# Substitutions in a minibinder against holo-[acyl-carrier-protein] synthase

A tryptophan marks this site on holo-[acyl-carrier-protein] synthase from Bacillaceae, with aromatic, aliphatic and charged side chains around it. An 85-residue minibinder lay across the site with its second and third helices. All structures and binding effects here were model predictions, and experiments might show something different.

Target sequence: MIFGCGIDIQEINTIKNIIEKYGERFLTKIYTPGEISYCKRKANYHSYAARWAVKEALFKALGTGIRKKSQFKEAEVVLDPQGKPEISVTGATEEFIQKENLSICVSISHSGNYVVGQVILFFK

Starting binder: DEEEDEEFDDEEFEELKAEIEALISKLDDDDAFIAKWLIDIVKEKFKNGEDYEAVFSDFNAFMSAFPSDDVKDVLKLFLKLLEKA

Co-folded model of the target and the binder:
Amino acid sequence: MIFGCGIDIQEINTIKNIIEKYGERFLTKIYTPGEISYCKRKANYHSYAARWAVKEALFKALGTGIRKKSQFKEAEVVLDPQGKPEISVTGATEEFIQKENLSICVSISHSGNYVVGQVILFFK
Amino acid sequence: DEEEDEEFDDEEFEELKAEIEALISKLDDDDAFIAKWLIDIVKEKFKNGEDYEAVFSDFNAFMSAFPSDDVKDVLKLFLKLLEKA
Repeated sequence: MIFGCGIDIQEINTIKNIIEKYGERFLTKIYTPGEISYCKRKANYHSYAARWAVKEALFKALGTGIRKKSQFKEAEVVLDPQGKPEISVTGATEEFIQKENLSICVSISHSGNYVVGQVILFFK
Repeated sequence: DEEEDEEFDDEEFEELKAEIEALISKLDDDDAFIAKWLIDIVKEKFKNGEDYEAVFSDFNAFMSAFPSDDVKDVLKLFLKLLEKA
């Protein structure tokens, strides 16, 4: 049974312009250290935009109710050994997902200047 | 030929932006920083042709992720001002 779903389409240049304007202070508000390290190694903005889109999609799928400072950083996009994206959660986000006994499915796609992140939360 | 709504909206939008910036000046430094880049993201989304409901949905989800009530109040006012424009 599906608990919730979220989708977010994000223009890469929007994220690029924000990162260029606001710098490391923006990065550390949104991304985990692991995400920043990965995206800097790839040296591109679509990896940042994809992670933004996934985080937005996750919080759309969760709906209302999580009220903690810096909650975007409670979700980390990680790659499995085959390069498939997964979401690792901490803090209040992890507690909610465990309490509700949910699993997280994530998918990412990009074309041109756009990325799409999709998240499905479903009961185990 | 097609009307160019952006000229009329640009001048009105800059007046609304100035009012929002004044409200932001009353926030603490961290909240003001968050509000500024959130507003810039929303502005770029509208400029790129996203409709109000899509942007509003993104904003509501995003506001749930940030705990500061002061930031939320500024952003709610910003959305209301954009809705009137």

Each mutant was built on, and compared with, the best binder so far, called the working design. Substitutions were always in the binder.

## Asp58→Ser/Ala65→Val

On helix 3, Asp58 formed a salt bridge with target Lys60 but lay near the like charges of Asp8 and Glu56, while Ala65 packed on target Phe59 and Phe72. Predicted binding stayed essentially unchanged, and the starting design was retained. Ser58 made a backbone hydrogen bond to target Gln10, and Val65 rested on target Arg67 instead of the two rings. Relieved repulsion may have been offset by lost contacts.

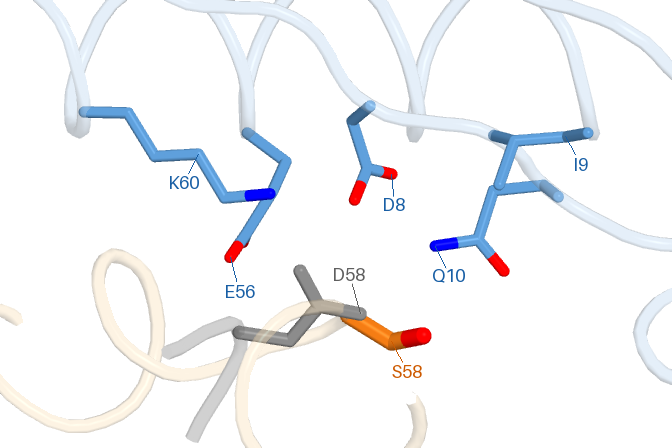
Asp58→Ser beside target Asp8, Glu56 and Lys60, with the old side chain gray, the new one orange and target residues blue. Only one of the repeated predictions is pictured each time, with dashes for its possible hydrogen bonds; some don't hold up in repeat predictions, and the text doesn't count them.

## Trp37→Phe

Trp37, on helix 2, lay against target Tyr22, Phe26, Ile30 and Trp52. The substitution helped predicted binding, and this mutant became the working design. Phe37 kept all those partners except Trp52, while binder Ile34 reached target Lys29 and binder Phe66 reached target Ile30. The smaller ring probably filled the hydrophobic patch while letting its neighbors settle closer.

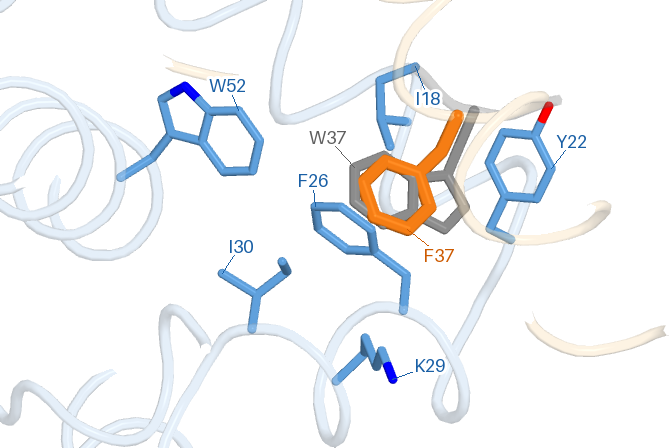
Trp37→Phe among target Tyr22, Phe26, Ile30 and Trp52.

## Phe37→Gly

Phe37 now covered target Tyr22, Phe26 and Ile30. The glycine mutant was predicted to be a far weaker binder and was discarded. It could not be placed reliably on the target. Glycine presumably left the patch empty, and may also have loosened the helix.

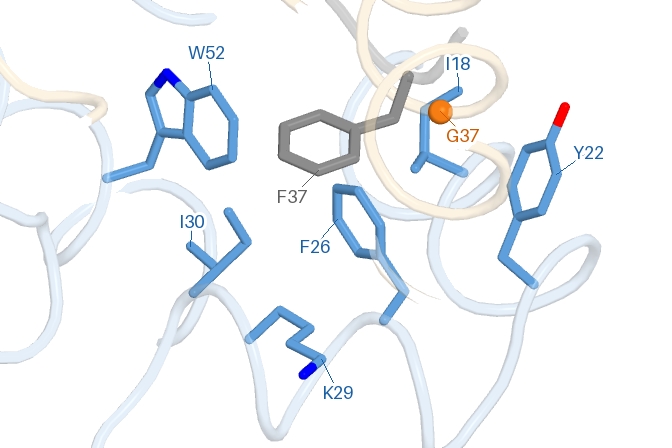
Phe37→Gly with target Tyr22, Phe26 and Ile30.

## Phe37→Ile/Leu77→Phe

Phe37 had the same partners, whereas Leu77, on helix 4, made no lasting target contact. The mutant was predicted to bind worse and was set aside. Ile37 retained target Tyr22 and Phe26 but missed Ile30, binder Lys36 and Phe66 lost contacts, and Phe77 stayed off the interface. A shorter, branched side chain probably covered less of the patch, although an indirect effect of Phe77 remained possible.

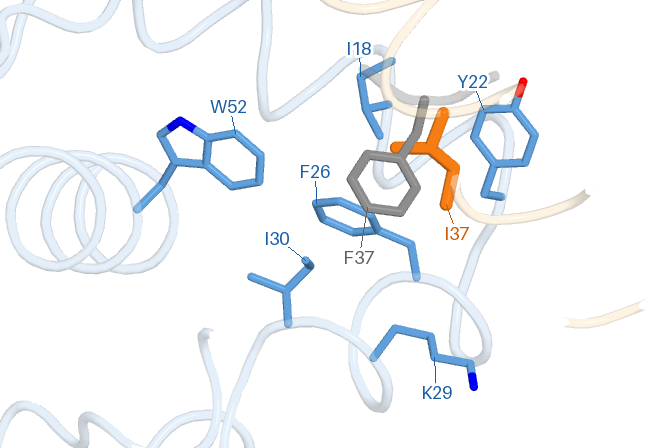
Phe37→Ile facing target Tyr22, Phe26 and Ile30.

## Glu44→Gln/Asp58→Ser

Glu44, on helix 2, touched target Thr14 and hydrogen-bonded to Asn17. Asp58 still bridged to target Lys60 beside acidic Asp8 and Glu56. With both substitutions applied, computed binding went up, and they were carried forward.

Gln44 kept only the Thr14 contact. Ser58 hydrogen-bonded to target Glu56, and binder Lys45 gained salt bridges to target Asp8 and Glu56. Removing negative charge near this acidic patch plausibly helped, but neither substitution was tested alone, and Ser58 had brought no gain alongside Val65.

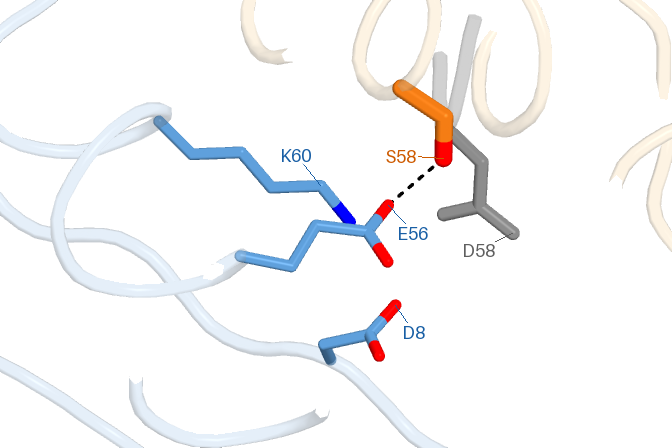
Asp58→Ser near target Asp8, Glu56 and Lys60.

## Asp40→Glu/Glu50→Gln

Asp40, on helix 2, paired with target Lys21 and both packed on and hydrogen-bonded to Tyr22. Glu50, in the following loop, only grazed target Ile9. Predicted binding improved, making this mutant the working design.

Glu40 preserved the aspartate's contacts, Gln50 hydrogen-bonded to the backbone of target Ile9, and binder Phe37 and Leu38 reached target Trp52. An amide can donate a hydrogen bond where a carboxylate cannot, which may have mattered, though the gain belonged to the pair.

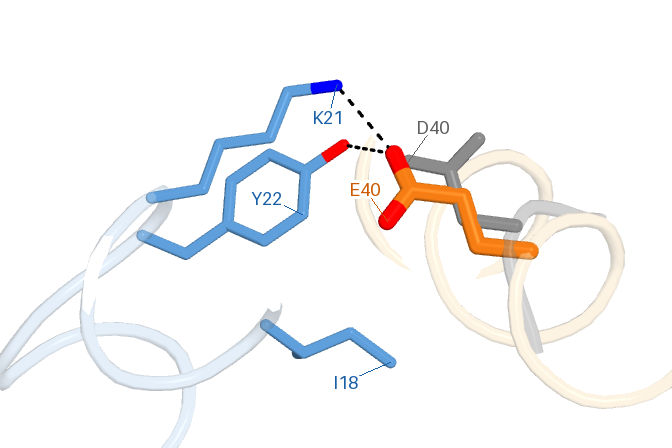
Asp40→Glu beside target Ile18, Lys21 and Tyr22.

## Phe37→Ile/Ala65→Val

Phe37 by now spanned target Tyr22, Phe26, Lys29, Ile30 and Trp52. Ala65 touched target Phe59 and Phe72 and shared a backbone hydrogen bond with the latter. The pair hurt predicted binding and was dropped.

Ile37 gained target Ile18 but lost Lys29, Ile30 and Trp52. Val65 added target Gln71 but gave up the backbone bond. Both Ile37 mutants had fared worse, suggesting a preference for the ring, although Val65 could have contributed.

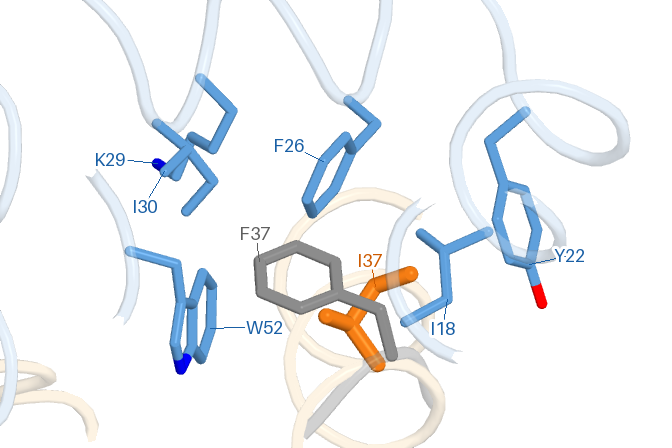
Phe37→Ile with target Ile18, Tyr22, Phe26, Ile30 and Trp52.

## Phe62→Tyr/Ser64→Met

On helix 3, Phe62 rested on target Trp52 and Glu56, and Ser64 hydrogen-bonded to the backbone of target Gly63. The mutant was predicted to bind much like the working design and was not adopted.

Tyr62 added a hydrogen bond to target Glu56 and packing on Phe72, while Met64 spread over target Phe59, Gly63, Thr64 and Ile66. Losses elsewhere, including Ala65's backbone bond to target Phe72, may have canceled these gains.

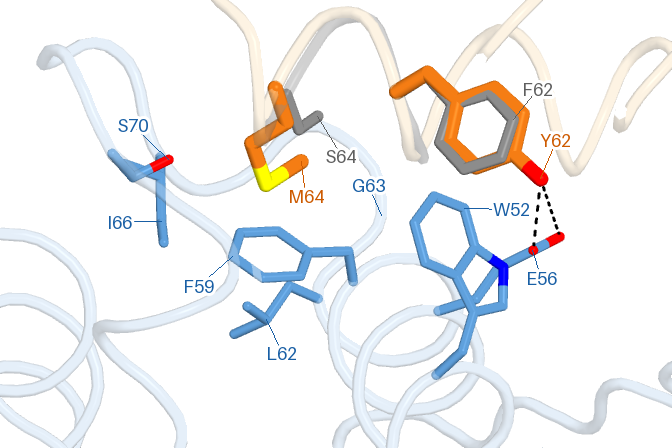
Phe62→Tyr and Ser64→Met with target Trp52, Glu56, Phe59, Gly63 and Ile66.

## Phe59→Ala/Ser64→Gln

The binder's own Phe59, on helix 3, had no persistent target contact, and Ser64 still bonded to the backbone of target Gly63. The mutant was predicted to bind better and became the working design.

Ala59 remained out of contact. Gln64 packed on target Phe59, hydrogen-bonded to the Ile66 backbone and used its own backbone to bond to Ser70. Glutamine offered reach plus a polar tip, which may have suited this target loop better than serine or methionine, but Ala59 could have acted indirectly.

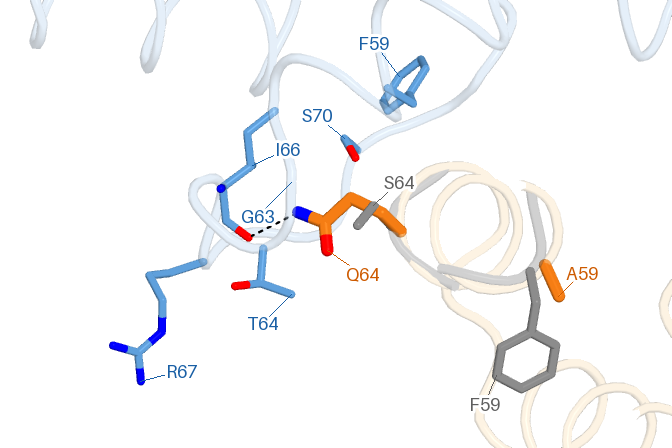
Ser64→Gln and binder Phe59→Ala, with target Phe59, Gly63, Ile66 and Ser70.

## Asp28→Ser/Asp30→Glu

Asp28 sat in a loop with no regular target partner, while Asp30, on helix 2, formed salt bridges with target Arg25 and Lys29. With these substitutions, computed binding stayed flat, and neither was kept. Ser28 remained unengaged and Glu30 held both bridges, suggesting that these flexible basic side chains accepted either length of acid.

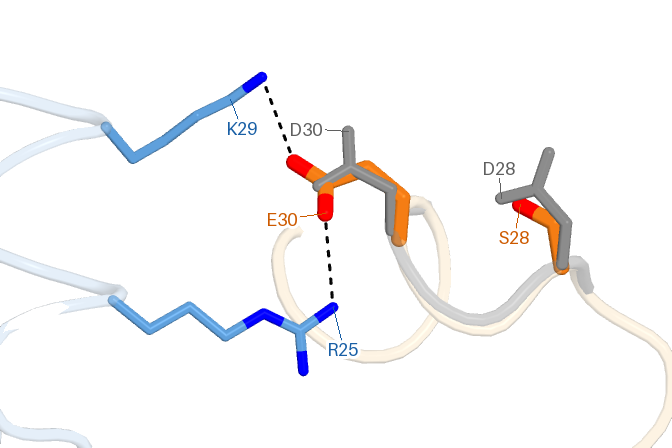
Asp28→Ser and Asp30→Glu with target Arg25 and Lys29.

## Phe62→Tyr

Phe62 still lay on target Trp52 and Glu56. Relative to the working design, predicted binding was about the same, so phenylalanine stayed. Tyr62 hydrogen-bonded to both residues and reached target Phe72, but binder Ala61, Ala65 and Pro67 each lost a contact. Those losses, or the cost of stripping water from the hydroxyl, may have balanced the new bonds.

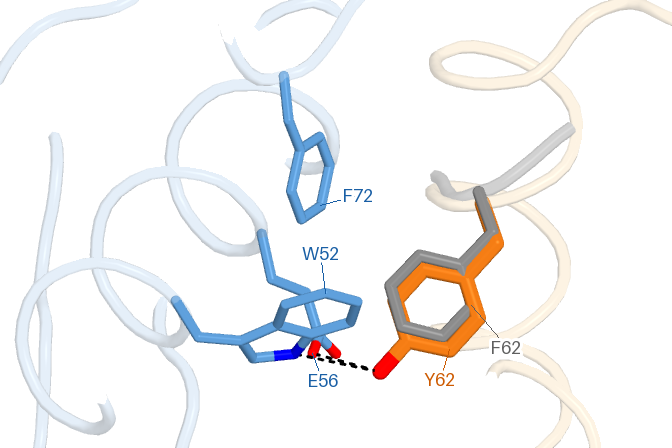
Phe62→Tyr with target Trp52, Glu56 and Phe72.

## Ala61→Val

Ala61, on helix 3, sat against target Phe59 and Lys60. Valine hurt modelled binding and was rejected. It additionally touched target Glu56 and Phe72, but binder Leu38 lost target Trp52, Phe37 lost target Lys29, and Gln64 lost its bond to target Ser70. The extra bulk probably wedged a close-fitting interface apart.

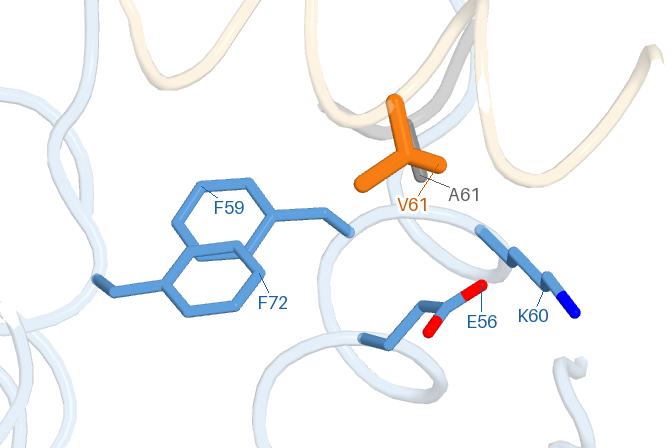
Ala61→Val among target Glu56, Phe59, Lys60 and Phe72.

## Leu79→Met

Leu79, on helix 4, had no consistent contact with the target. The mutant was about equal in predicted binding and was not carried forward. Met79 also stayed off the interface, as might be expected for a conservative exchange there.

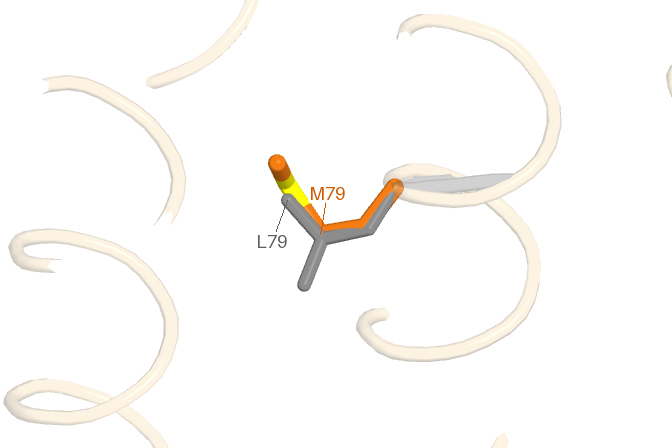
Leu79→Met, with no target residue close enough to be drawn.

## Asp30→Lys/Ile41→His

Asp30 paired with target Arg25 and Lys29, and Ile41, further along helix 2, packed on target Ile18 and Trp52. The mutant was predicted to bind far worse and was discarded. No dependable bound arrangement emerged. Lysine would have faced two positive charges, and histidine would have put a polar ring on a hydrophobic surface, so either or both could have been responsible.

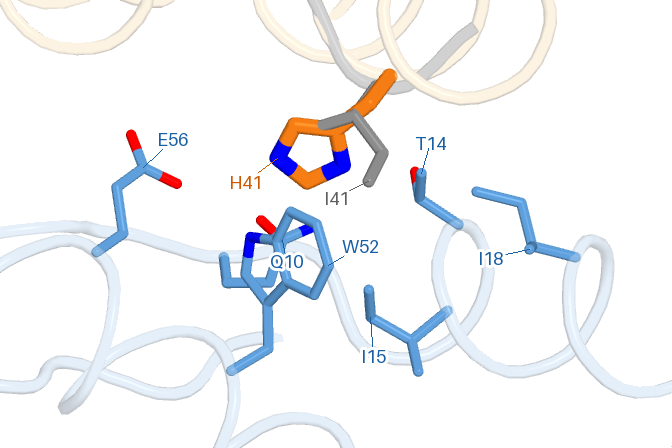
Ile41→His, laid onto the earlier design's pose, near target Ile18 and Trp52.

## Phe33→Arg

Phe33, on helix 2, packed against target Tyr22, Arg25 and Phe26. With arginine in its place, computed binding went down, and phenylalanine was retained. Arg33 only brushed target Tyr22, and binder Asp29 and Asp30 both lost their salt bridges to target Arg25. The substitution apparently removed aromatic packing and may also have repelled Arg25.

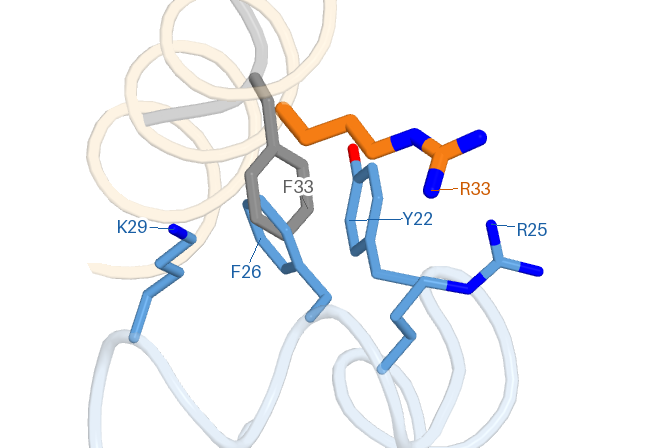
Phe33→Arg beside target Tyr22, Arg25, Phe26 and Lys29.

## Lys45→Leu/Phe66→Ala

Lys45, on helix 2, bridged to target Asp8 and Glu56 and hydrogen-bonded to Gln10 and the Ile9 backbone. Phe66, in the loop after helix 3, packed on target Ile30 and Phe72. Predicted binding deteriorated sharply, and the working design stood.

Leu45 held no stable contact, and Ala66 merely skimmed target Lys69 and Ser70. Binder Phe37 and Leu38 also lost target Trp52. A polar network and a hydrophobic contact had disappeared together, so their shares of the loss could not be separated.

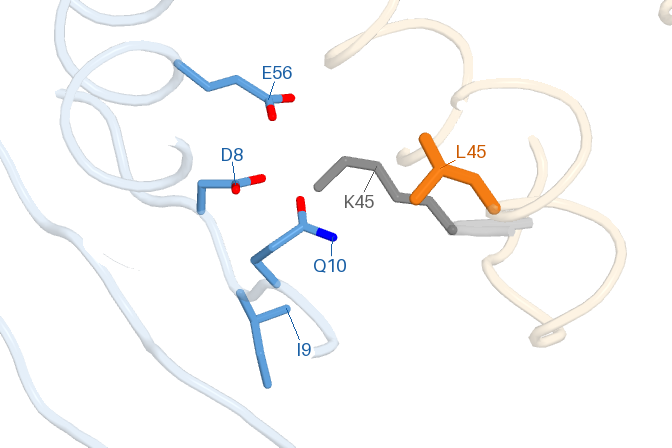
Lys45→Leu with target Asp8, Ile9, Gln10 and Glu56.

## The final design and what the target wants

The best design carried Trp37→Phe/Asp40→Glu/Glu44→Gln/Glu50→Gln/Asp58→Ser/Phe59→Ala/Ser64→Gln. It was predicted to bind far better than the starting binder, with a confidently modelled interface.

Final binder: DEEEDEEFDDEEFEELKAEIEALISKLDDDDAFIAKFLIEIVKQKFKNGQDYEAVFSSANAFMQAFPSDDVKDVLKLFLKLLEKA

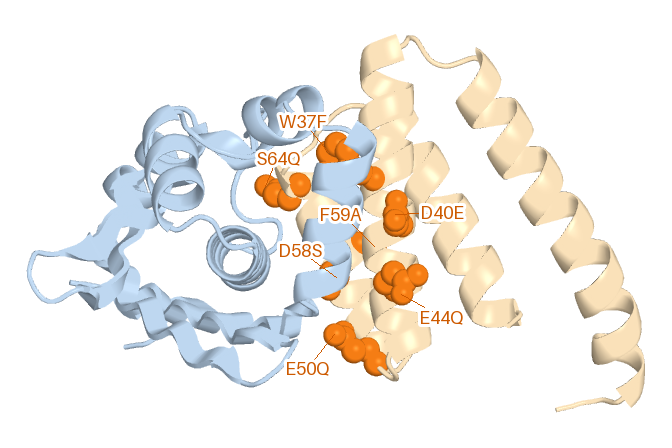
The final complex, with the target pale blue, the binder pale orange and side chains that differ from the start as orange spheres.

The predictions favored hydrophobic coverage of target Ile18, Tyr22, Phe26, Ile30 and Trp52. Single substitutions supported phenylalanine at binder positions 33 and 37, with Phe37 outperforming both tryptophan and glycine. Ile41 and Phe66 added to this surface, although they were only replaced in double mutants. Position 62 accepted either phenylalanine or tyrosine, whereas position 61 favored alanine over valine.

Around that core, the predictions favored matched charges: an acid at binder position 30 facing target Arg25 and Lys29, and Lys45 with a neutral Ser58 facing target Asp8 and Glu56. Glutamines at binder positions 50 and 64 bonded to exposed target backbone. Like Gln44 and Glu40, which ended up packing on target Thr14 and Ile18 respectively, they were supported only as members of pairs.

The models argued against shrinking the ring at binder position 37, crowding position 61, placing positive charge beside target Arg25, or removing Lys45 and Phe66 together. Added contacts were a poor guide to predicted binding when they came at the expense of existing ones.